The target is a predicted CoA-binding protein from Clostridiaceae.

Target sequence: MEAKDFLKYKNWVVAGDVLNEMKYAGRIYQKLNRRGYHVAGLHPKEENPSVFKSFQDLEGEDVKYEVLNLVINPTRGLEIVQDAEAYGIKMVLAQPGARSYEIQDFCVKHGMEYVEGCTLVELSY

Starting nanobody, numbered sequentially along the chain: QLQLVESGGGLVQAGGSMRLSCAASRNTDDYYVGWHRQAPGKQRELVAKIHRTRTNYADSVKGRFTISRDNTKNTVYLQMNSLKVEDTAVYYCAAATDGSPLMYWGQGTQVTVSS

This is the structural model for those sequences.
Amino acid sequence: MEAKDFLKYKNWVVAGDVLNEMKYAGRIYQKLNRRGYHVAGLHPKEENPSVFKSFQDLEGEDVKYEVLNLVINPTRGLEIVQDAEAYGIKMVLAQPGARSYEIQDFCVKHGMEYVEGCTLVELSY
Amino acid sequence: QLQLVESGGGLVQAGGSMRLSCAASRNTDDYYVGWHRQAPGKQRELVAKIHRTRTNYADSVKGRFTISRDNTKNTVYLQMNSLKVEDTAVYYCAAATDGSPLMYWGQGTQVTVSS
């Protein structure tokens, strides 16, 4: 699969600084919402109650999330991807700066689609 | 504009229980409502939150604290059991809608746990 193919799925988790519109995570989060996607923000250290700290916090939501968009450093990204696997995420889209061989290897071992791309570019069409 | 007023704080001995109330100026079912606390010299931390019927807790309070909501009174509660000296803090109620950086805050209520 390519990054554009993930846009067929409507239920997304954006892992990163999603409330900061000056950052890529914030821009992606807002653009996905404007385009009619069902988007949850995820950051382990966010204090705002509208952002989730983990996939465990998402399990009671009305929506089953399908795509994880990583917009966070790879050390935190690996921990989030491991948590995402237990939740049932099958699609991981890694932004520049969020990529590592360790994340890729984990995804391959667990039957998850790992794609390197840019969500803002794919949403520009 | 949403207004939030906390009440129910005070002095309690370790091992005791206390219930905090967060009265809202209108229905908060569309809000994520959180209880935060700030101990002296520490950063404020989110300890519990509720959205509709879903609740989440910080690890430090799981099994001891319960957040709940009464929509007929526009009030969110924090039931705190098995209190520890470490739970001493000012407790704040806060609310935000999904994905908004705008947070509404109460003025806080002091909880003091003595040994």

Every structure and binding outcome here is a prediction from a computed model of the interface, not a measurement.

## Trial 1: Position 49

K49→V, in the binder's CDR2, is predicted to bind far worse than the starting design. The lysine lies against target P49 and hydrogen-bonds to the backbone of target P49 and V51. Valine has neither its reach nor its amine, which probably explains why the variant finds no reliable pose. The starting sequence remains the working design.

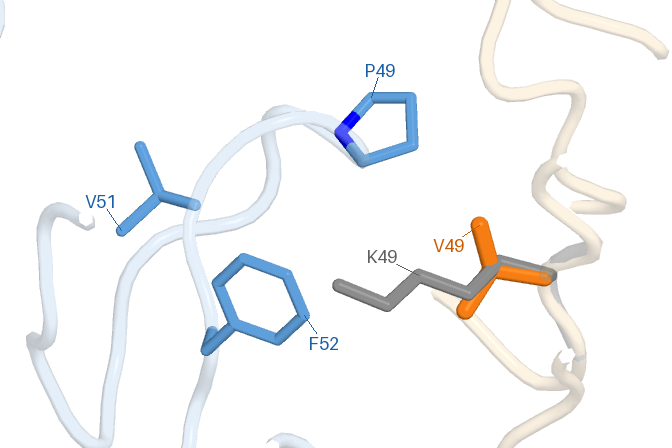
K49→V laid onto the earlier pose, with the old side chain in gray, the new one in orange and target P49, V51 and F52 in blue. In every panel, a dashed line is a polar contact in that particular model; the text counts only contacts that most of the models share.

## Trial 2: Positions 32, 56 and 100

Y32→A in CDR1, N56→D in CDR2 and S100→G in CDR3 together give a predicted loss. Alanine removes a ring that rests on target P49, S50 and F52, aspartate brings a like charge near target D57, and glycine may loosen a backbone that hydrogen-bonds to target N48. Any of these could contribute, and the variant's pose is uncertain.

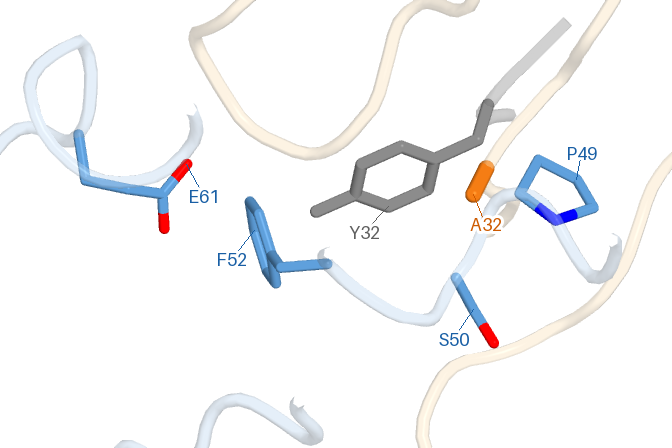
Y32→A beside target P49, S50, F52 and E61.

## Trial 3: Positions 32, 49 and 99

With Y32→T, K49→I and the CDR3 edit G99→F, predicted binding is much weaker. The tyrosine ring and the lysine amine both disappear, while a bulky ring replaces a glycine that grazes target L19, Y29, Q30 and S50. No dependable pose emerges. Judging from trial 1, losing the lysine could be enough.

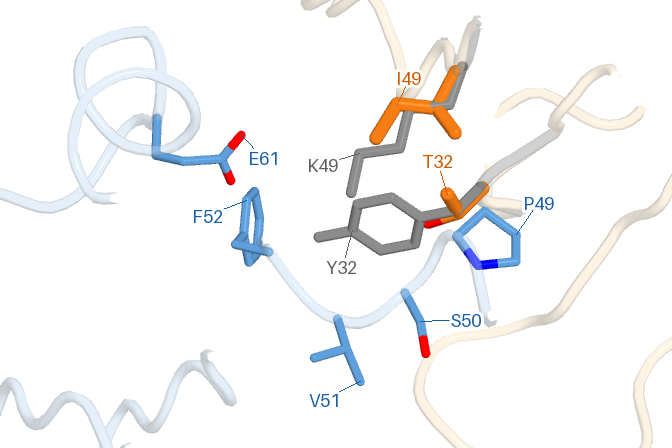
Y32→T and K49→I laid onto the earlier pose, near target P49, S50, V51 and F52.

## Trial 4: Positions 51, 101 and 103

H51→Y in CDR2, with P101→Y and M103→G in CDR3, produces a large predicted loss. In the working design, the histidine skims target E61, the proline skims target L19 and N48, and the methionine rests on target N48. The variant cannot be placed with confidence, and this trial cannot separate the added rings from the removed methionine.

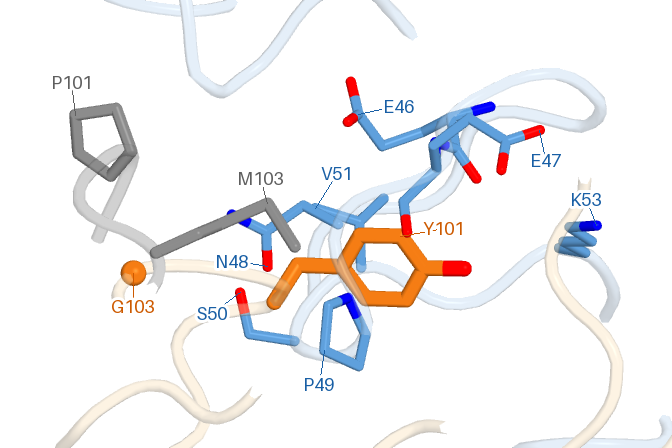
P101→Y and M103→G laid onto the earlier pose, near target E47, N48, P49 and S50.

## Trial 5: Positions 51, 101 and 103 again

H51→R, P101→K and M103→A leave predicted binding about the same, and are not kept. The arginine has no stable partner, the lysine only brushes target L19 and N48, and the alanine retains slight contact with N48. Binder A94 now settles against target P49. A long side chain at 103 thus appears dispensable, at least in this combination.

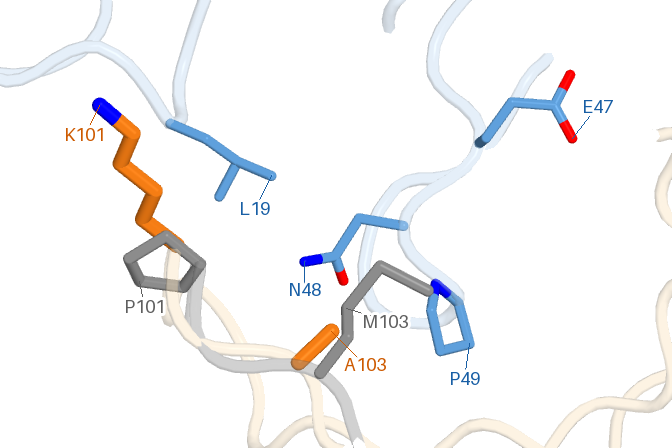
P101→K and M103→A with target L19, E47, N48 and P49.

## Trial 6: Position 101

P101→S alone makes no appreciable difference to predicted binding. Like proline, serine makes only glancing contact with target L19 and N48, which suggests that CDR3 does not depend on the rigid ring here. The working design keeps its proline.

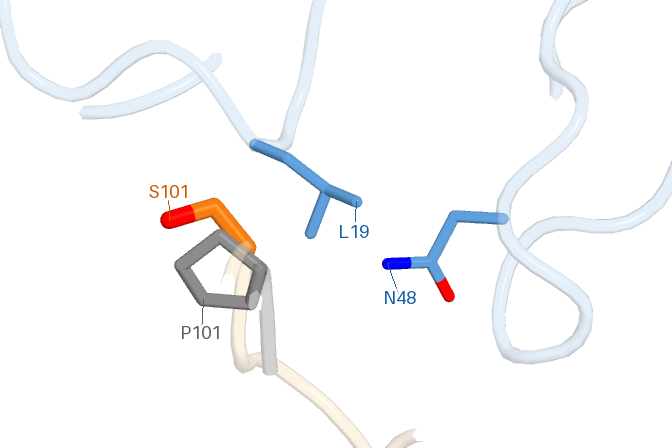
P101→S beside target L19 and N48.

## Trial 7: Positions 54 and 94

A variant with R54→T in CDR2 and A94→M in CDR3 is predicted to bind far worse. The arginine forms salt bridges with target E61 and D62 and hydrogen-bonds to the backbone of target G60. Threonine is short and uncharged, and methionine may crowd target P49, which the alanine just reaches. With no trustworthy pose, both explanations stay open.

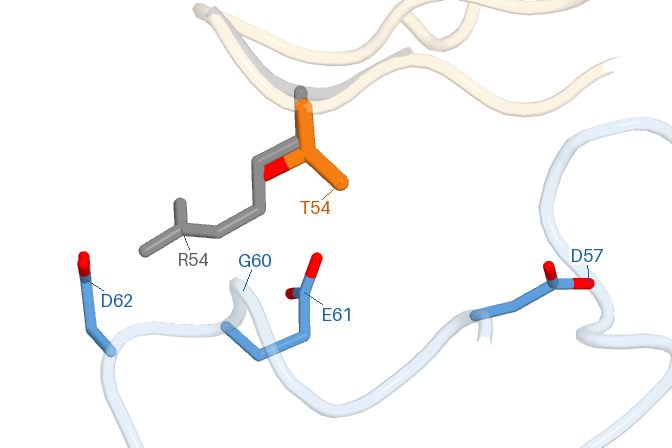
R54→T laid onto the earlier pose, near target D57, G60, E61 and D62.

## Trial 8: Positions 34 and 49

Predicted binding is far weaker after G34→L in CDR1 and K49→Q, and the pose is unresolved. Glutamine can donate hydrogen bonds, but it is neutral and shorter than lysine, so it may miss the target backbone. Leucine also adds bulk where the glycine lies close to target P49.

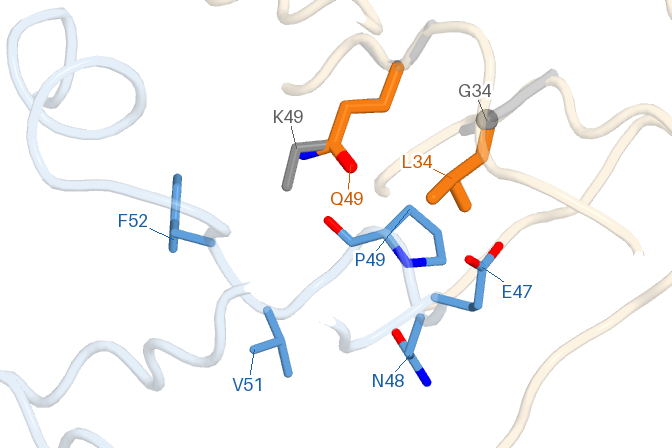
K49→Q and G34→L laid onto the earlier pose, near target N48, P49, V51 and F52.

## Trial 9: Positions 32, 54 and 56

Y32→W, R54→G and N56→R are together predicted to bind about as well as the working design, which stays in place. Tryptophan covers target P49, S50 and F52 as tyrosine does. Glycine gives up the contacts at 54, but the new arginine forms a salt bridge with target E61 and hydrogen-bonds to the backbone of target D57. Binder K49 also pairs with D57, so the new charge interactions may offset the lost ones.

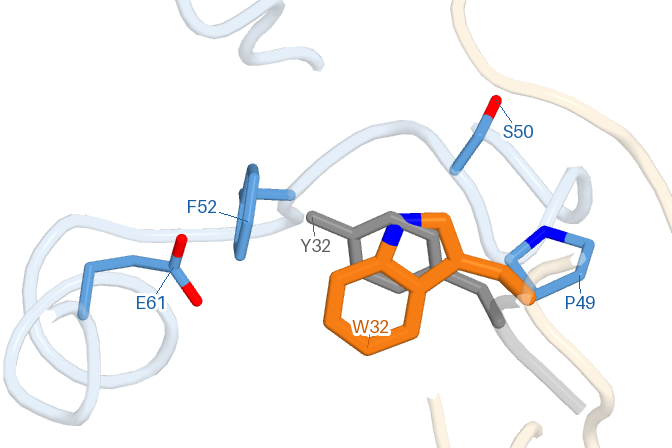
Y32→W with target P49, S50, F52 and E61.

## Trial 10: Position 101

P101→V brings a predicted loss, with no well-defined pose. The proline's faint contacts with target L19 and N48 do not explain this. Since serine is tolerated, a branched, nonpolar side chain may be a poor fit here.

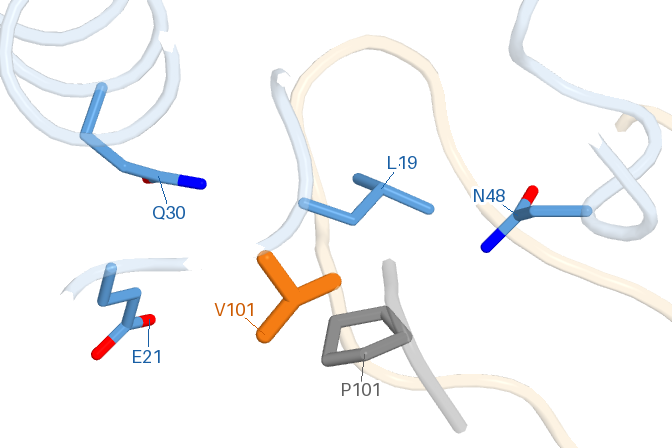
P101→V among target L19, E21, Q30 and N48.

## Trial 11: Position 103

On its own, M103→G is predicted to bind far worse. The side chain that leans on target N48 is gone, and the pose becomes uncertain. Because alanine is tolerated in trial 5, the cause may be glycine's flexibility or its lack of even a methyl group. This edit could also account for trial 4.

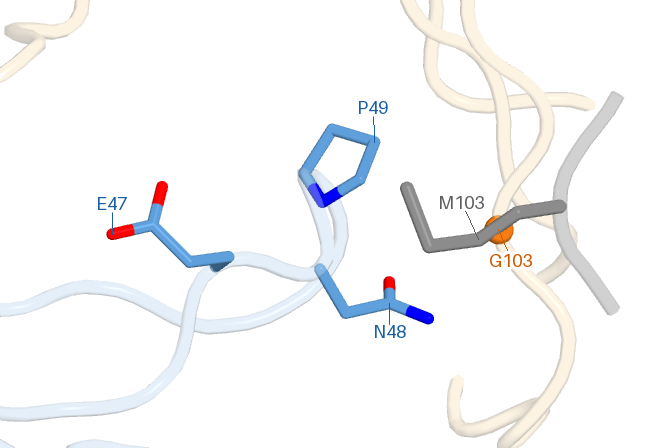
M103→G near target E47, N48 and P49.

## Trial 12: Position 94

A94→F causes a large predicted loss. The alanine sits just within reach of target P49, and the variant has no reliable placement. There is probably too little room for a ring, a reading that also fits the methionine in trial 7.

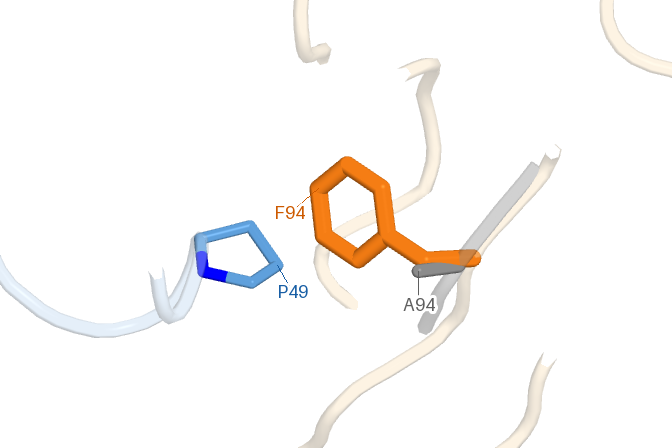
A94→F laid onto the earlier pose, beside target P49.

## Trial 13: Position 101

With P101→L, predicted binding is weaker. Leucine might seem a natural partner for target L19, which the proline grazes, yet no convincing pose results. As with valine, the contacts offer no clear cause, though both results suggest that branched, nonpolar residues suit this position poorly.

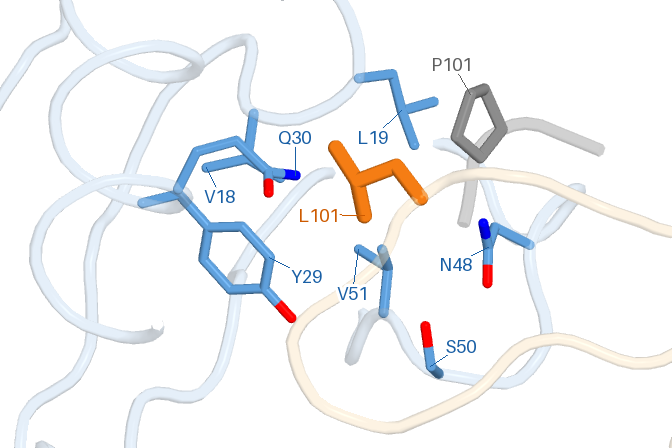
P101→L among target L19, Y29, Q30 and N48.

## Trial 14: Positions 96 and 103

The CDR3 edits A96→Q and M103→H make predicted binding much weaker. The alanine fits against target P49 and the methionine against target N48. Glutamine may overfill the first site, or histidine may sit badly in the second, but the variant's pose is too uncertain to tell. The working design is still the starting sequence.

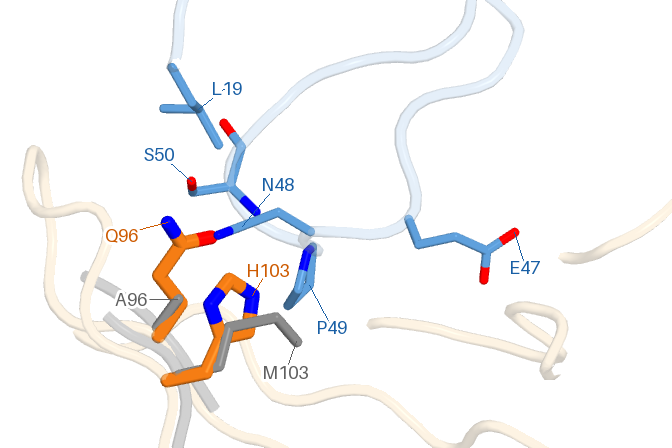
A96→Q and M103→H laid onto the earlier pose, near target E47, N48, P49 and S50.

## Trial 15: Position 98

D98→Q, in CDR3, is predicted to bind better and enters the working design. Aspartate only skims target Y29, V39 and S50, whereas glutamine lies against V39, in a target strand, and hydrogen-bonds to its backbone. The extra length and the neutral amide, which can donate a hydrogen bond, plausibly make this possible. Binder R52 also gains a salt bridge with target D62.

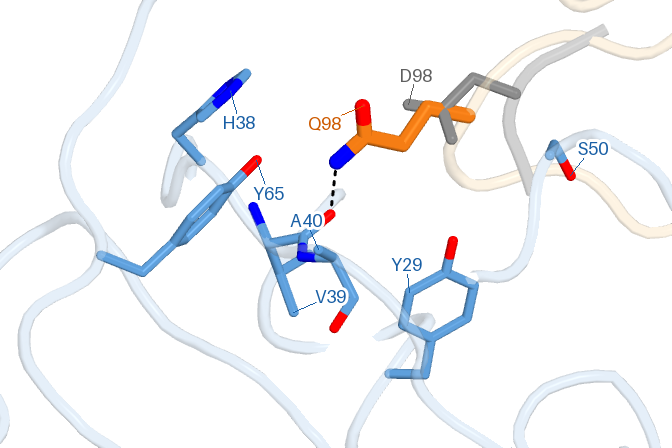
D98→Q with target Y29, H38, V39 and A40.

## Trial 16: Position 54

R54→K yields a predicted gain and is carried forward. In the model containing binder Q98, the arginine has different partners, hydrogen-bonding to the backbone of target Q56, D57 and E59. Lysine instead bonds to the backbone of target G60 and forms a salt bridge with target D62. The charge is unchanged, so the benefit may come from placing it better against this acidic loop.

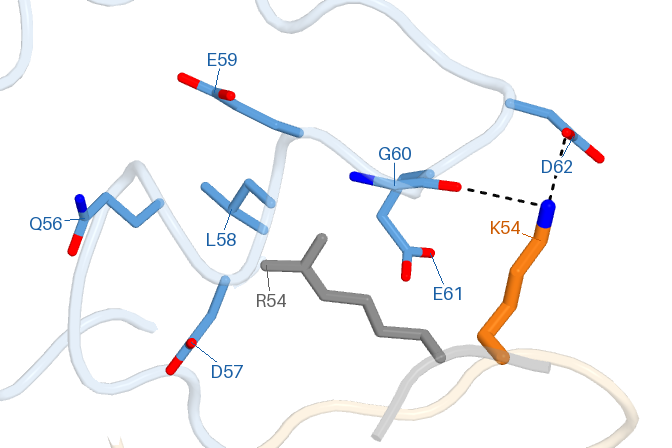
R54→K alongside target Q56, D57, E59, G60 and D62.

## Trial 17: Position 32

Y32→K is predicted to bind far worse and is set aside. The tyrosine rests on target P49 and S50, and the lysine variant has no settled pose. Aromatic rings stack well on proline, so a flat surface is probably what is missing. This agrees with the combined trials, where tryptophan is tolerated and alanine and threonine accompany losses.

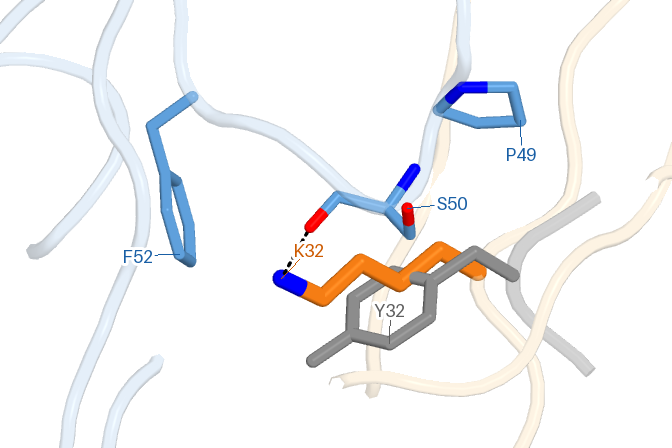
Y32→K beside target P49, S50 and F52.

## Trial 18: Positions 54 and 103

K54→Y and M103→D together give a large predicted gain, and both join the working design. Tyrosine gives up the lysine's salt bridge with target D62, but spreads over target F52, G60 and E61 and hydrogen-bonds to the backbone of target D57. Aspartate only grazes target N48, where methionine rests on both E47 and N48. Elsewhere, binder Y32 meets target E61, binder N56 hydrogen-bonds to target D57, and binder A94 closes on target P49. The contacts point to the ring's broad packing, although neither edit is tested alone.

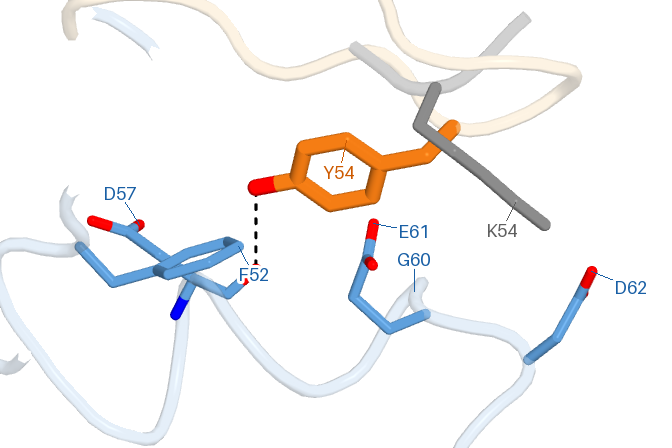
K54→Y with target F52, D57, G60, E61 and D62.

## Trial 19: Positions 51, 53 and 101

With H51→R and T53→S in CDR2 and P101→S in CDR3, predicted binding is stronger, and all three are kept. Positions 51 and 53 lose their faint contacts with target E61 and D62. The proline by now lies against target L19, E21 and Q30; serine stays against L19 and E21 and adds hydrogen bonds to E21 and Q30. Binder D103 gains a hydrogen bond to target N48, while the backbone of binder T97 loses one to target S50. The hydroxyl is a plausible contributor, but P101→S is neutral in trial 6, so any benefit seems to depend on the other edits present.

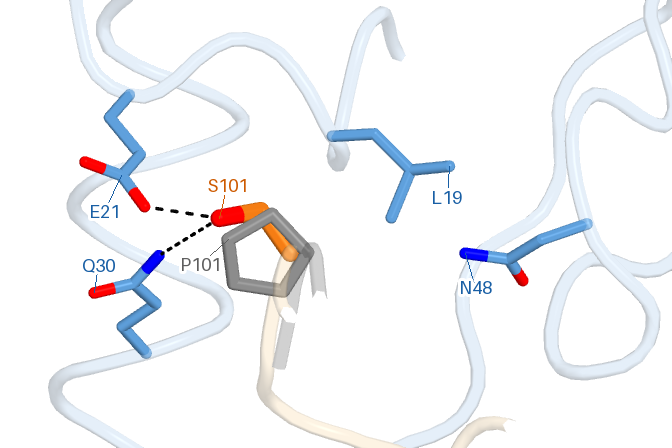
P101→S among target L19, E21, Q30 and N48.

## What the target wants from a binder

The design from trial 19 is the best overall and is predicted to bind far better than the start, with a confidently modelled interface. It carries H51→R, T53→S, R54→Y, D98→Q, P101→S and M103→D.

Final sequence: QLQLVESGGGLVQAGGSMRLSCAASRNTDDYYVGWHRQAPGKQRELVAKIRRSYTNYADSVKGRFTISRDNTKNTVYLQMNSLKVEDTAVYYCAAATQGSSLDYWGQGTQVTVSS

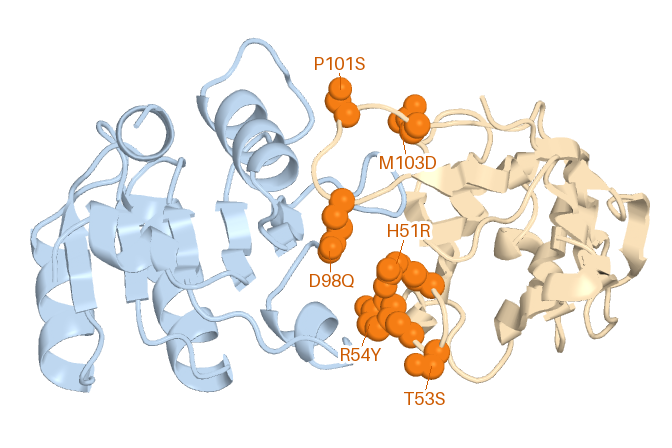
The final complex, with the target in pale blue, the binder in pale orange and side chains that differ from the start as orange spheres.

The predictions favor a binder that encloses the target loop from N48 to F52. Its core is a lysine at 49 that hydrogen-bonds to the loop's backbone, an aromatic ring at 32, and small residues at 94 and probably 34 and 96, leaving room for target P49. Binder framework residues H36 and W105 add packing around target N48.

Around that core, the predictions favor side chains that both pack and hydrogen-bond. These are glutamine at 98 against the target strand from H38 to A40, and tyrosine at 54 against target F52, G60 and E61, with binder N56 bonding to target D57. Serine at 101 and aspartate at 103 supply further polar contacts, although they, like the tyrosine, appear in gains only alongside other edits.

The predictions disfavor replacing binder K49, removing the ring at 32, adding bulk beside target P49, and placing valine or leucine at 101 or glycine at 103.